The binder covers a mostly helical surface of a DUF892 family protein from Haloferacales, where leucines and threonines lie beside charged side chains and a few loop residues. All structures and outcomes here come from a computer model's assessment of the interface, not from measurement.

Target sequence: MLYDAADDPASLSTEELREAYEAQIRRAVERVGVETAAERTGVDESDVAAVADGPAPELRLEDAAELAALDGDAPDAETIVLEVRDHLLLGMTTGVLDVDTIASNVDLDLSGQEIQQAIEGRSAMTLHELAAIQRYIEERNDR

Starting binder, a 93-residue minibinder: MEKFFEVAKELIELLEELGAEEVEEFYEEYEELRESEDFEDLMEFAIELFKEAFENLKELRRNGESTGDLFKEFRRVFREFQRAYFEYIEENQ

The two are predicted to dock like this:
């Protein structure tokens, strides 16, 4: 879920990849409706409505995972988050990319330390930030 | 170099616990790499093992099998590898 939303993230813009995440989330939310999704997940109803309508670049990864987990075929939210983070870390290792390199090459207002914290789950990461980081890692690994 | 061989061996053991069919072939390549000590080949091998293990874990979960302890082991070994790898790169700049 989420990290596998697009077949070829390297070929997409950050916005296009984020839209692919949102499409997966929207599909899951539409199964039960916005109000029910908010009740079941505890995600703020205004945030659920925002991703259902799109765009929702500031939606947190943990909230996105809770919503995506409403899909009957999806793993639980904790598993989704862990798989996303494992995917990023594996891509960084494959491409010999440290967080300072990522910080220098993505258009985010984040230091390498802040990116490290987000990937480790010690600070929040938004869908926009996830898309920018994932897209860059995938593009570097295609070279 | 010794840490990377330890990581590769732990990964093959994990793949064995996951029921991967190619385990004997992985051990054979591991032994060849211990003799050659080619760093680039060892890194490519370790990365292939991580990718294989990640796919096996996802498949077991999709089939409804309990994988939580095995995912925890995967993450432990991966963090060990990542730490060792970036230390090696930093020392060899």
């Amino acid at each position: 879920m989420l990290y596998d939303a697009a077949d070829d993230p390297a070929s997409l813009s950050t916005e296009e990849l984020r839209e692919a995440y949102e499409a997966q989330i929207r599909r899951a939310v539409e199964r039960v409706g916005v109000e029910t999704a908010a009740e079941r997940t505890g995600v703020d109803e205004s945030d659920v409505a925002a991703v259902a309508d799109g765009p929702a670049p500031e939606l947190r990864l943990e909230d996105a995972a809770e919503l995506a987990a409403l899909d009957g075929d999806a793993p639980d939210a904790e598993t989704i988050v862990l798989e996303v983070r494992d995917h990023l870390l594996l891509g960084m290792t494959t491409g010999v990319l440290d967080v300072d390199t990522i910080a220098s090459n993505v258009d985010l207002d984040l230091s390498g330390q802040e990116i490290q914290q987000a990937i480790e789950g010690r600070s929040a990461m938004t869908l926009h930030e996830l898309a920018a980081i994932q897209r860059y890692i995938e593009e570097r690994n295609d070279r | 170099m010794e840490k990377f061989f330890e990581v590769a061996k732990e990964l093959i053991e994990l793949l064995e616990e996951l029921g991967a069919e190619e385990v004997e072939e992985f051990y054979e390549e591991y032994e060849e790499l211990r003799e050659s000590e080619d760093f680039e080949d060892l890194m490519e091998f370790a990365i292939e093992l991580f990718k294989e293990a990640f796919e096996n874990l996802k498949e077991l979960r999709r089939n409804g099998e309990s994988t939580g302890d095995l995912f925890k082991e995967f993450r432990r070994v991966f963090r060990e590898f990542q730490r060792a790898y970036f230390e090696y790169i930093e020392e060899n700049q």

The target's site takes in a helical stretch from E78 to T94, the helical E120, and loop residues Y3, P75 and V96 to D98. Each variant edits the reference, meaning the best binder so far.

## Variant 1

What does M to H at position 43, in the binder's helix 3, do?

It outperforms the start in silico and becomes the reference. The start has no reliable pose, whereas H43 now grazes the target's V96, a contact too faint to explain the gain.

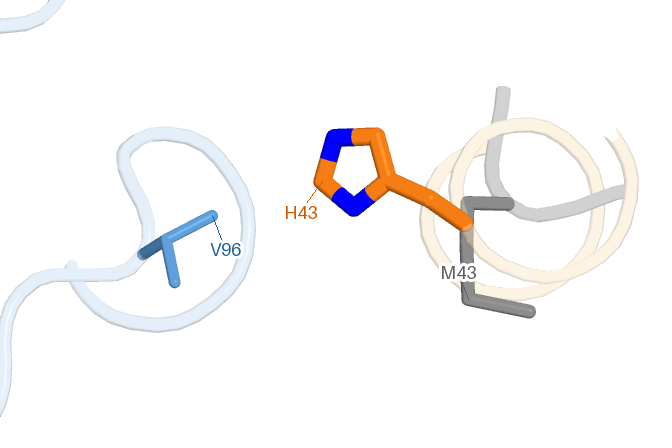
M to H at position 43 near V96, with the old side chain gray, the new one orange and target residues blue. Here and below, any dashes link polar atoms that lie close in one sampled model; some don't hold up in repeat predictions, and the text doesn't count them.

## Variant 2

How do F to Y at position 50 and F to R at position 54, both in helix 3, fare?

The pair is probably inferior by the score and is dropped. In the reference, F50 lies against the target's L89, L90 and T93, and F54 against its D86, H87 and L90. With these more polar replacements, no dependable pose emerges.

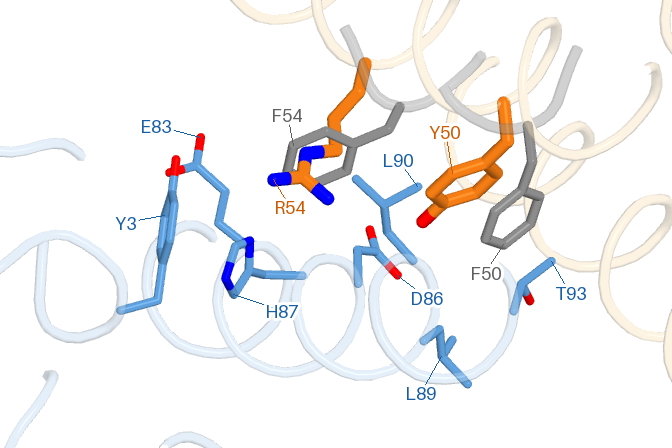
The edits at 50 and 54, laid onto the earlier pose, near target D86, H87, L89, L90 and T93.

## Variant 3

What follows from F to M at position 71 and F to L at position 78, in helix 4?

The calculation favors this variant, the new reference. M71 keeps the contact with target L82, while L78 trades the target's D86 and L89 for its L89, L90 and T93, plausibly better company for a nonpolar side chain. Binder H43 gains a hydrogen bond to the backbone of target T93. Neither edit can be credited alone.

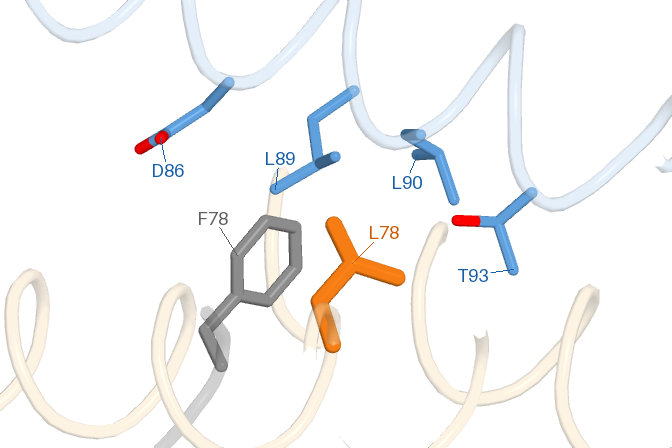
F to L at position 78, with target D86, L89, L90 and T93.

## Variant 4

What about A to L at position 46, in helix 3, with Q to L at position 82, in helix 4?

Together they underperform badly in silico and are discarded. Binder A46 has no steady target contact, while Q82 rests on the target's T93. With both leucines, the model finds no convincing pose.

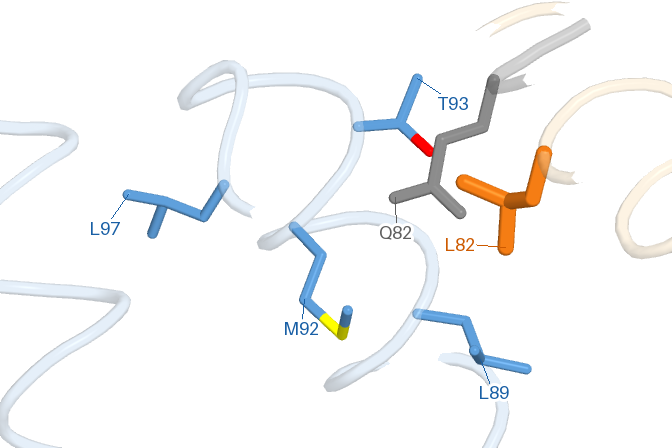
Q to L at position 82, with target L89, M92, T93 and L97.

## Variant 5

And Q to L at position 82 by itself?

It is far inferior by the score, so the reference stands. This edit alone is enough to lose the pose, suggesting that a polar amide suits the spot beside the hydroxyl of target T93 better than a hydrocarbon does.

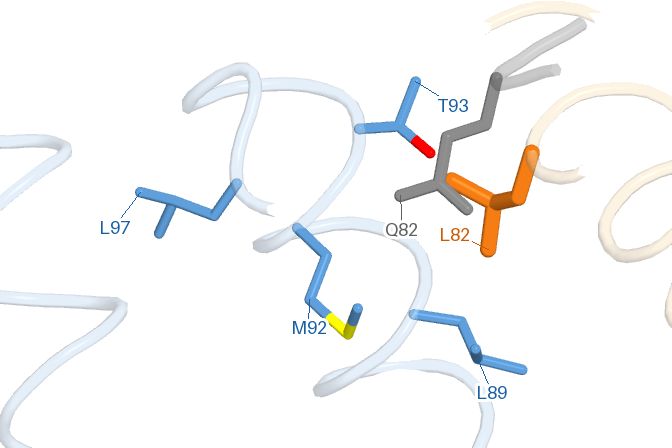
Q to L at position 82, near target L89, M92, T93 and L97.

## Variant 6

How do I to V at position 47, R to L at position 79 and F to G at position 86 combine?

The calculation sees about no difference, and none is kept. V47, in helix 3, still meets the target's T93 and T94. In helix 4, L79 retains target L89 but loses E120, and G86 gives up the target's V96, L97 and D98. Those contacts may be dispensable, or the effects may cancel.

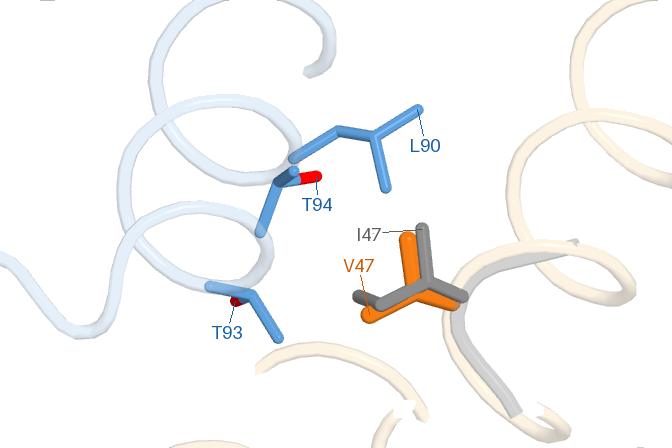
I to V at position 47, with target L90, T93 and T94.

## Variant 7

What does I to V at position 47 do alone?

It performs about level with the reference in silico and is not adopted. The shorter side chain keeps target T94 but loses T93, while binder F54 picks up target L90.

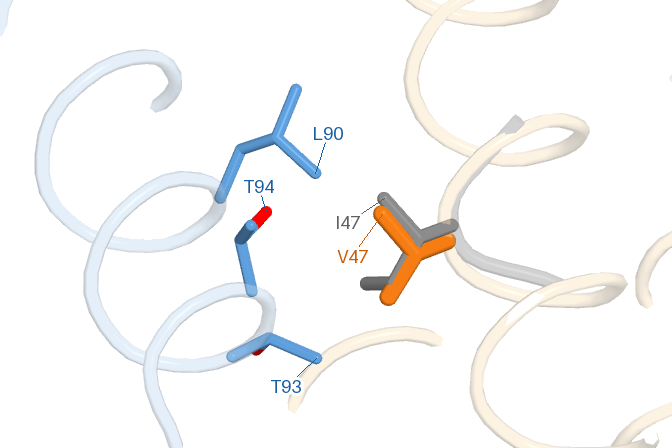
I to V at position 47, beside target L90, T93 and T94.

## Variant 8

What happens with only F to Y at position 50?

The calculation strongly disfavors it, and the reference stays. F50 sits against the target's L90, and tyrosine leaves no reliable pose. The added hydroxyl may be too polar or too bulky there.

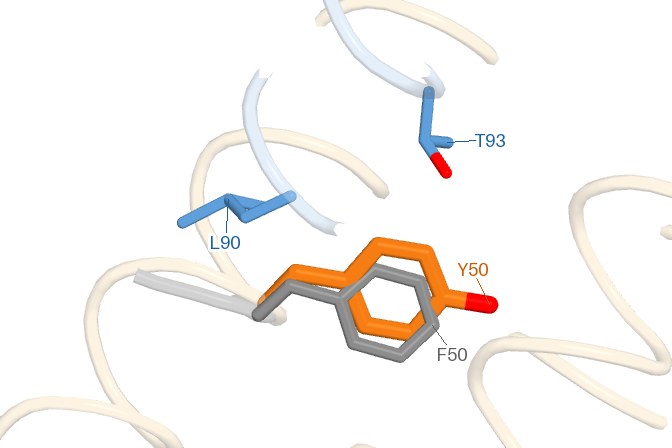
F to Y at position 50, with target L90 and T93.

## Variant 9

How does L to V at position 78 compare?

It underperforms by a wide margin in silico and is set aside. Valine touches the target's L89 and T93 but no longer L90, and binder H43 loses its hydrogen bond. The side chain seems too short to span this patch.

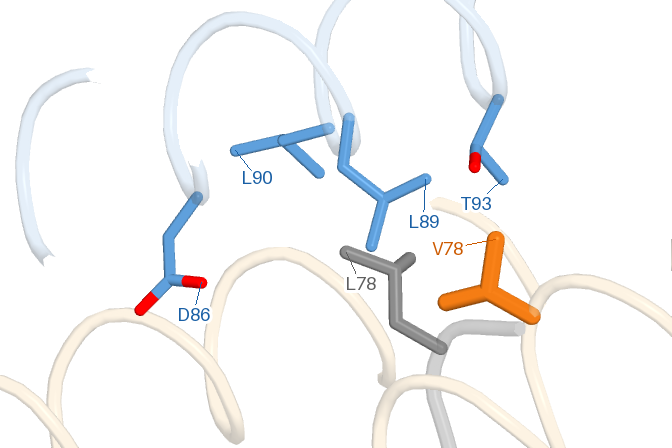
L to V at position 78, with target D86, L89, L90 and T93.

## Variant 10

What comes of M to S at position 1, G to V at position 68 and Q to N at position 82?

The trio is superior by the score and becomes the reference. Position 1, in a loop, has no steady target contact before or after. V68, in helix 4, reaches the target's E78 and L82, where glycine offers no side chain. N82 keeps an amide against target T93 and adds a hydrogen bond to it. Either gain could contribute.

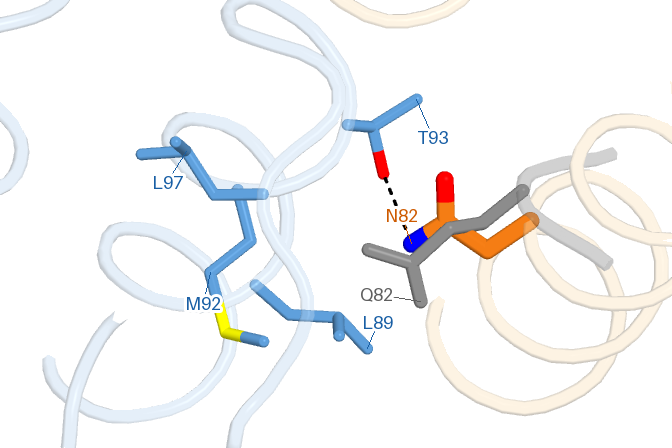
Q to N at position 82, with target L89, M92, T93 and L97.

## Variant 11

What is the effect of L to W at position 78?

It is heavily disfavored by the calculation, and leucine stays. Tryptophan hydrogen-bonds to the target's T93 and L89 backbone but loses L90, and the salt bridge from binder R75 to target D86 disappears. Its bulk probably disturbs the surrounding fit.

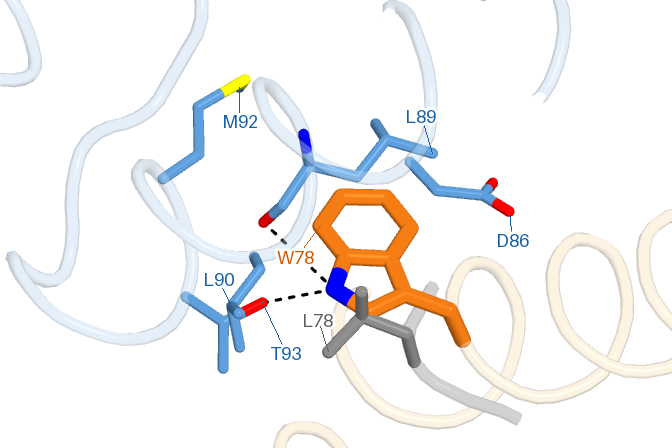
L to W at position 78, with target D86, L89, L90 and T93.

## Variant 12

How do F to R at position 50 and K to I at position 58, in helix 3, perform?

They are far inferior by the score and are dropped. F50 contacts the target's L90, while K58 hydrogen-bonds to its Y3 and lies along its E83. The variant has no dependable pose, perhaps because arginine suits a leucine poorly and isoleucine cannot make that bond.

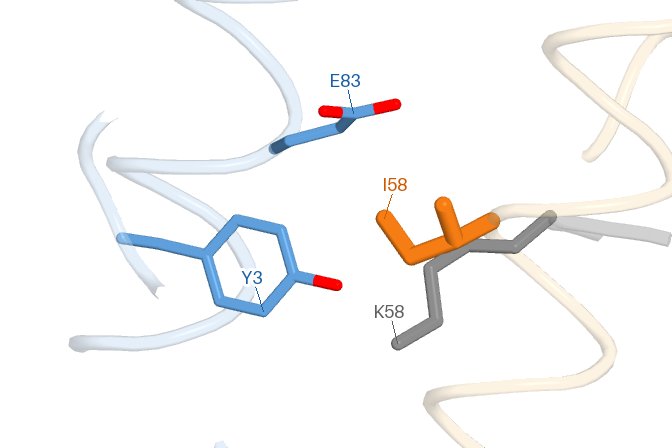
K to I at position 58, with target Y3 and E83.

## Variant 13

What does R to W at position 75, in helix 4, bring?

It greatly underperforms in silico, leaving the reference unchanged. R75 touches the target's R85 and forms a salt bridge with its D86. Tryptophan reaches L89 and E120 as well and hydrogen-bonds to D86, but the extra contacts apparently cannot replace the charge pair.

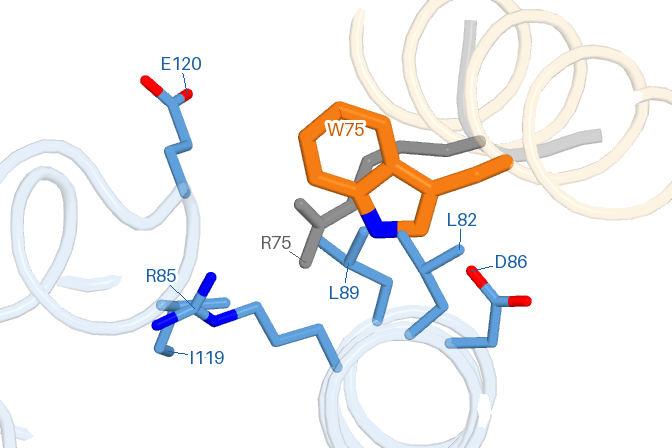
R to W at position 75, with target R85, D86, L89 and E120.

## Variant 14

What about R to L at position 61, R to Y at position 75 and L to F at position 78?

The calculation strongly disfavors the set, which is discarded. The pose shifts: L61, in helix 3, meets the target's E78 and L82 instead of its P75 and T79. Both arginines' salt bridges, to target E83 and D86, are gone, and F78 misses target L90. Any of these losses could matter.

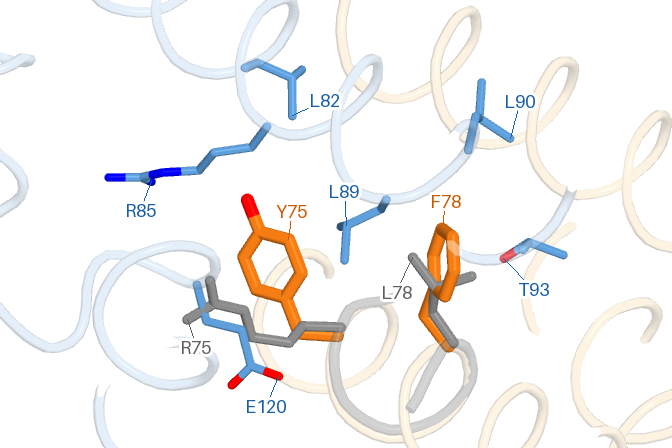
The edits at 75 and 78, with the old binder laid onto the new pose, near target R85, L89, L90, T93 and E120.

## Variant 15

How do F to L at position 54 and K to I at position 58 fare?

They are much inferior by the score and are not kept. F54 spans the target's Y3, D86, H87 and L90, and K58 bonds to its Y3. Without the broad ring and the amine, no reliable pose remains, though the two effects cannot be separated.

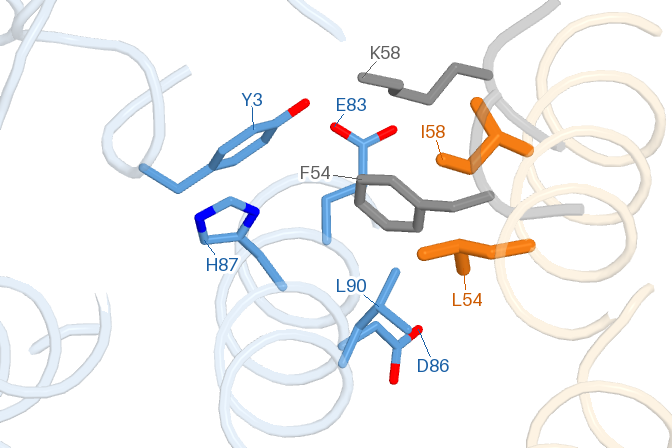
The edits at 54 and 58, with target Y3, E83, D86, H87 and L90.

## Variant 16

What follows from R to K at position 75, L to M at position 78 and R to F at position 79?

The variant underperforms severely in silico, and the reference holds. K75, though still positive, leaves target D86 for L89 and the backbone of E120. M78 loses target T93, and F79 cannot keep arginine's salt bridge to target E120. Charge alone at 75 may not secure the pairing with D86.

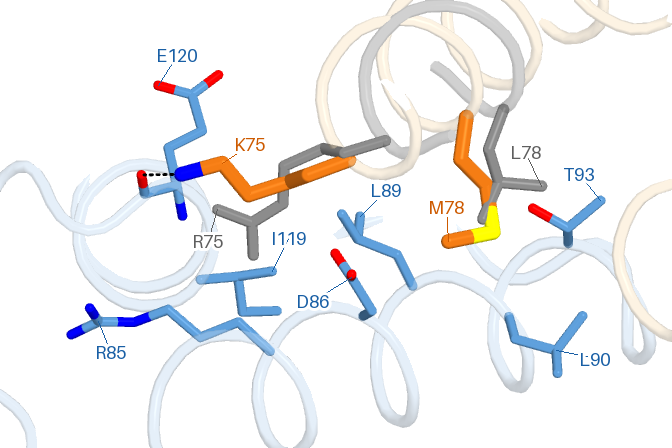
The edits at 75 and 78, with target D86, L89, L90, T93 and E120.

## Variant 17

How do F to E at position 54, R to Q at position 61 and R to L at position 75 compare?

The calculation disfavors them, and they are dropped. E54 only brushes target L90 and, being acidic, may sit poorly near target D86. Q61 holds target E83 by a hydrogen bond instead of a salt bridge, and L75 meets target L89 rather than D86.

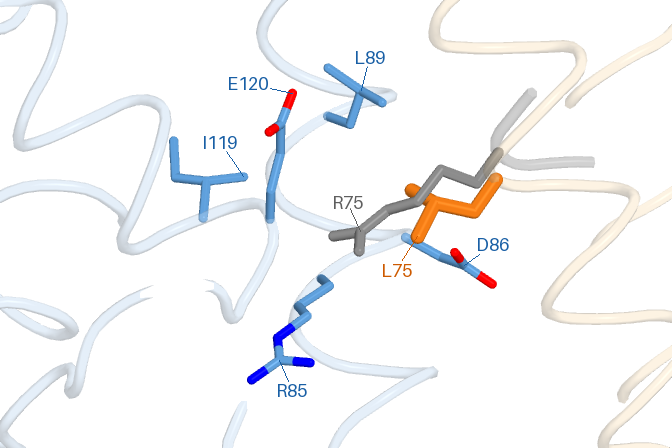
R to L at position 75, with target R85, D86, L89 and E120.

## Variant 18

What does I to V at position 47 do in the current reference?

Here it is superior by the score and is kept. Both side chains touch the target's T93 and T94, so the contacts do not explain the gain. The edit makes about no difference in variant 7, so its value may depend on the rest of the binder.

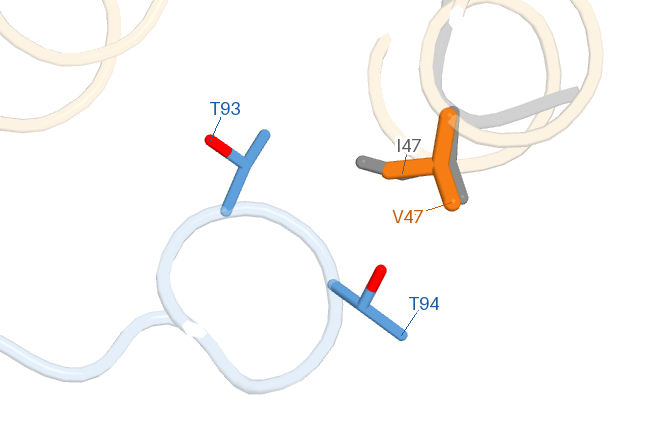
I to V at position 47, with target T93 and T94.

## What the predictions favor

Variant 18 is the best overall, far outperforming the start in silico, with a confidently predicted interface. It carries the edits of variants 1, 3, 10 and 18.

Final binder: SEKFFEVAKELIELLEELGAEEVEEFYEEYEELRESEDFEDLHEFAVELFKEAFENLKELRRNGESTVDLMKEFRRVLREFNRAYFEYIEENQ

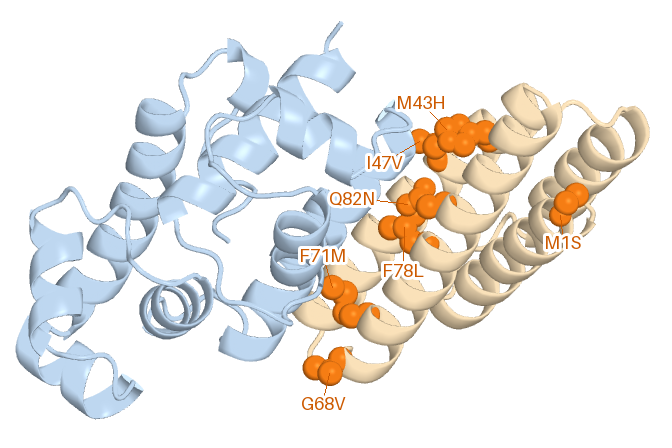
The final complex, target pale blue and binder pale orange, with side chains that differ from the start as orange spheres.

Binder helices 3 and 4 carry the interface. The predictions favor leucine at 78, the only residue tried there that reaches the target's L89, L90 and T93 together. Around target T93, the best design places H43 and N82 as hydrogen-bond partners, with the compact V47 alongside. Its V68 and M71 cover target L82, and its F54 spreads over the target's Y3, D86, H87 and L90.

The binder's K58 bonds to target Y3 and its R61 pairs with target E83, although the evidence for positions 54, 58 and 61 comes only from combined edits. The predictions also favor keeping the binder's F50 and R75, even though neither shows a steady contact in the final model. They argue against tyrosine at 50, leucine at 82, valine or tryptophan at 78, and tryptophan at 75, where the wider contact comes without a salt bridge to the target's D86.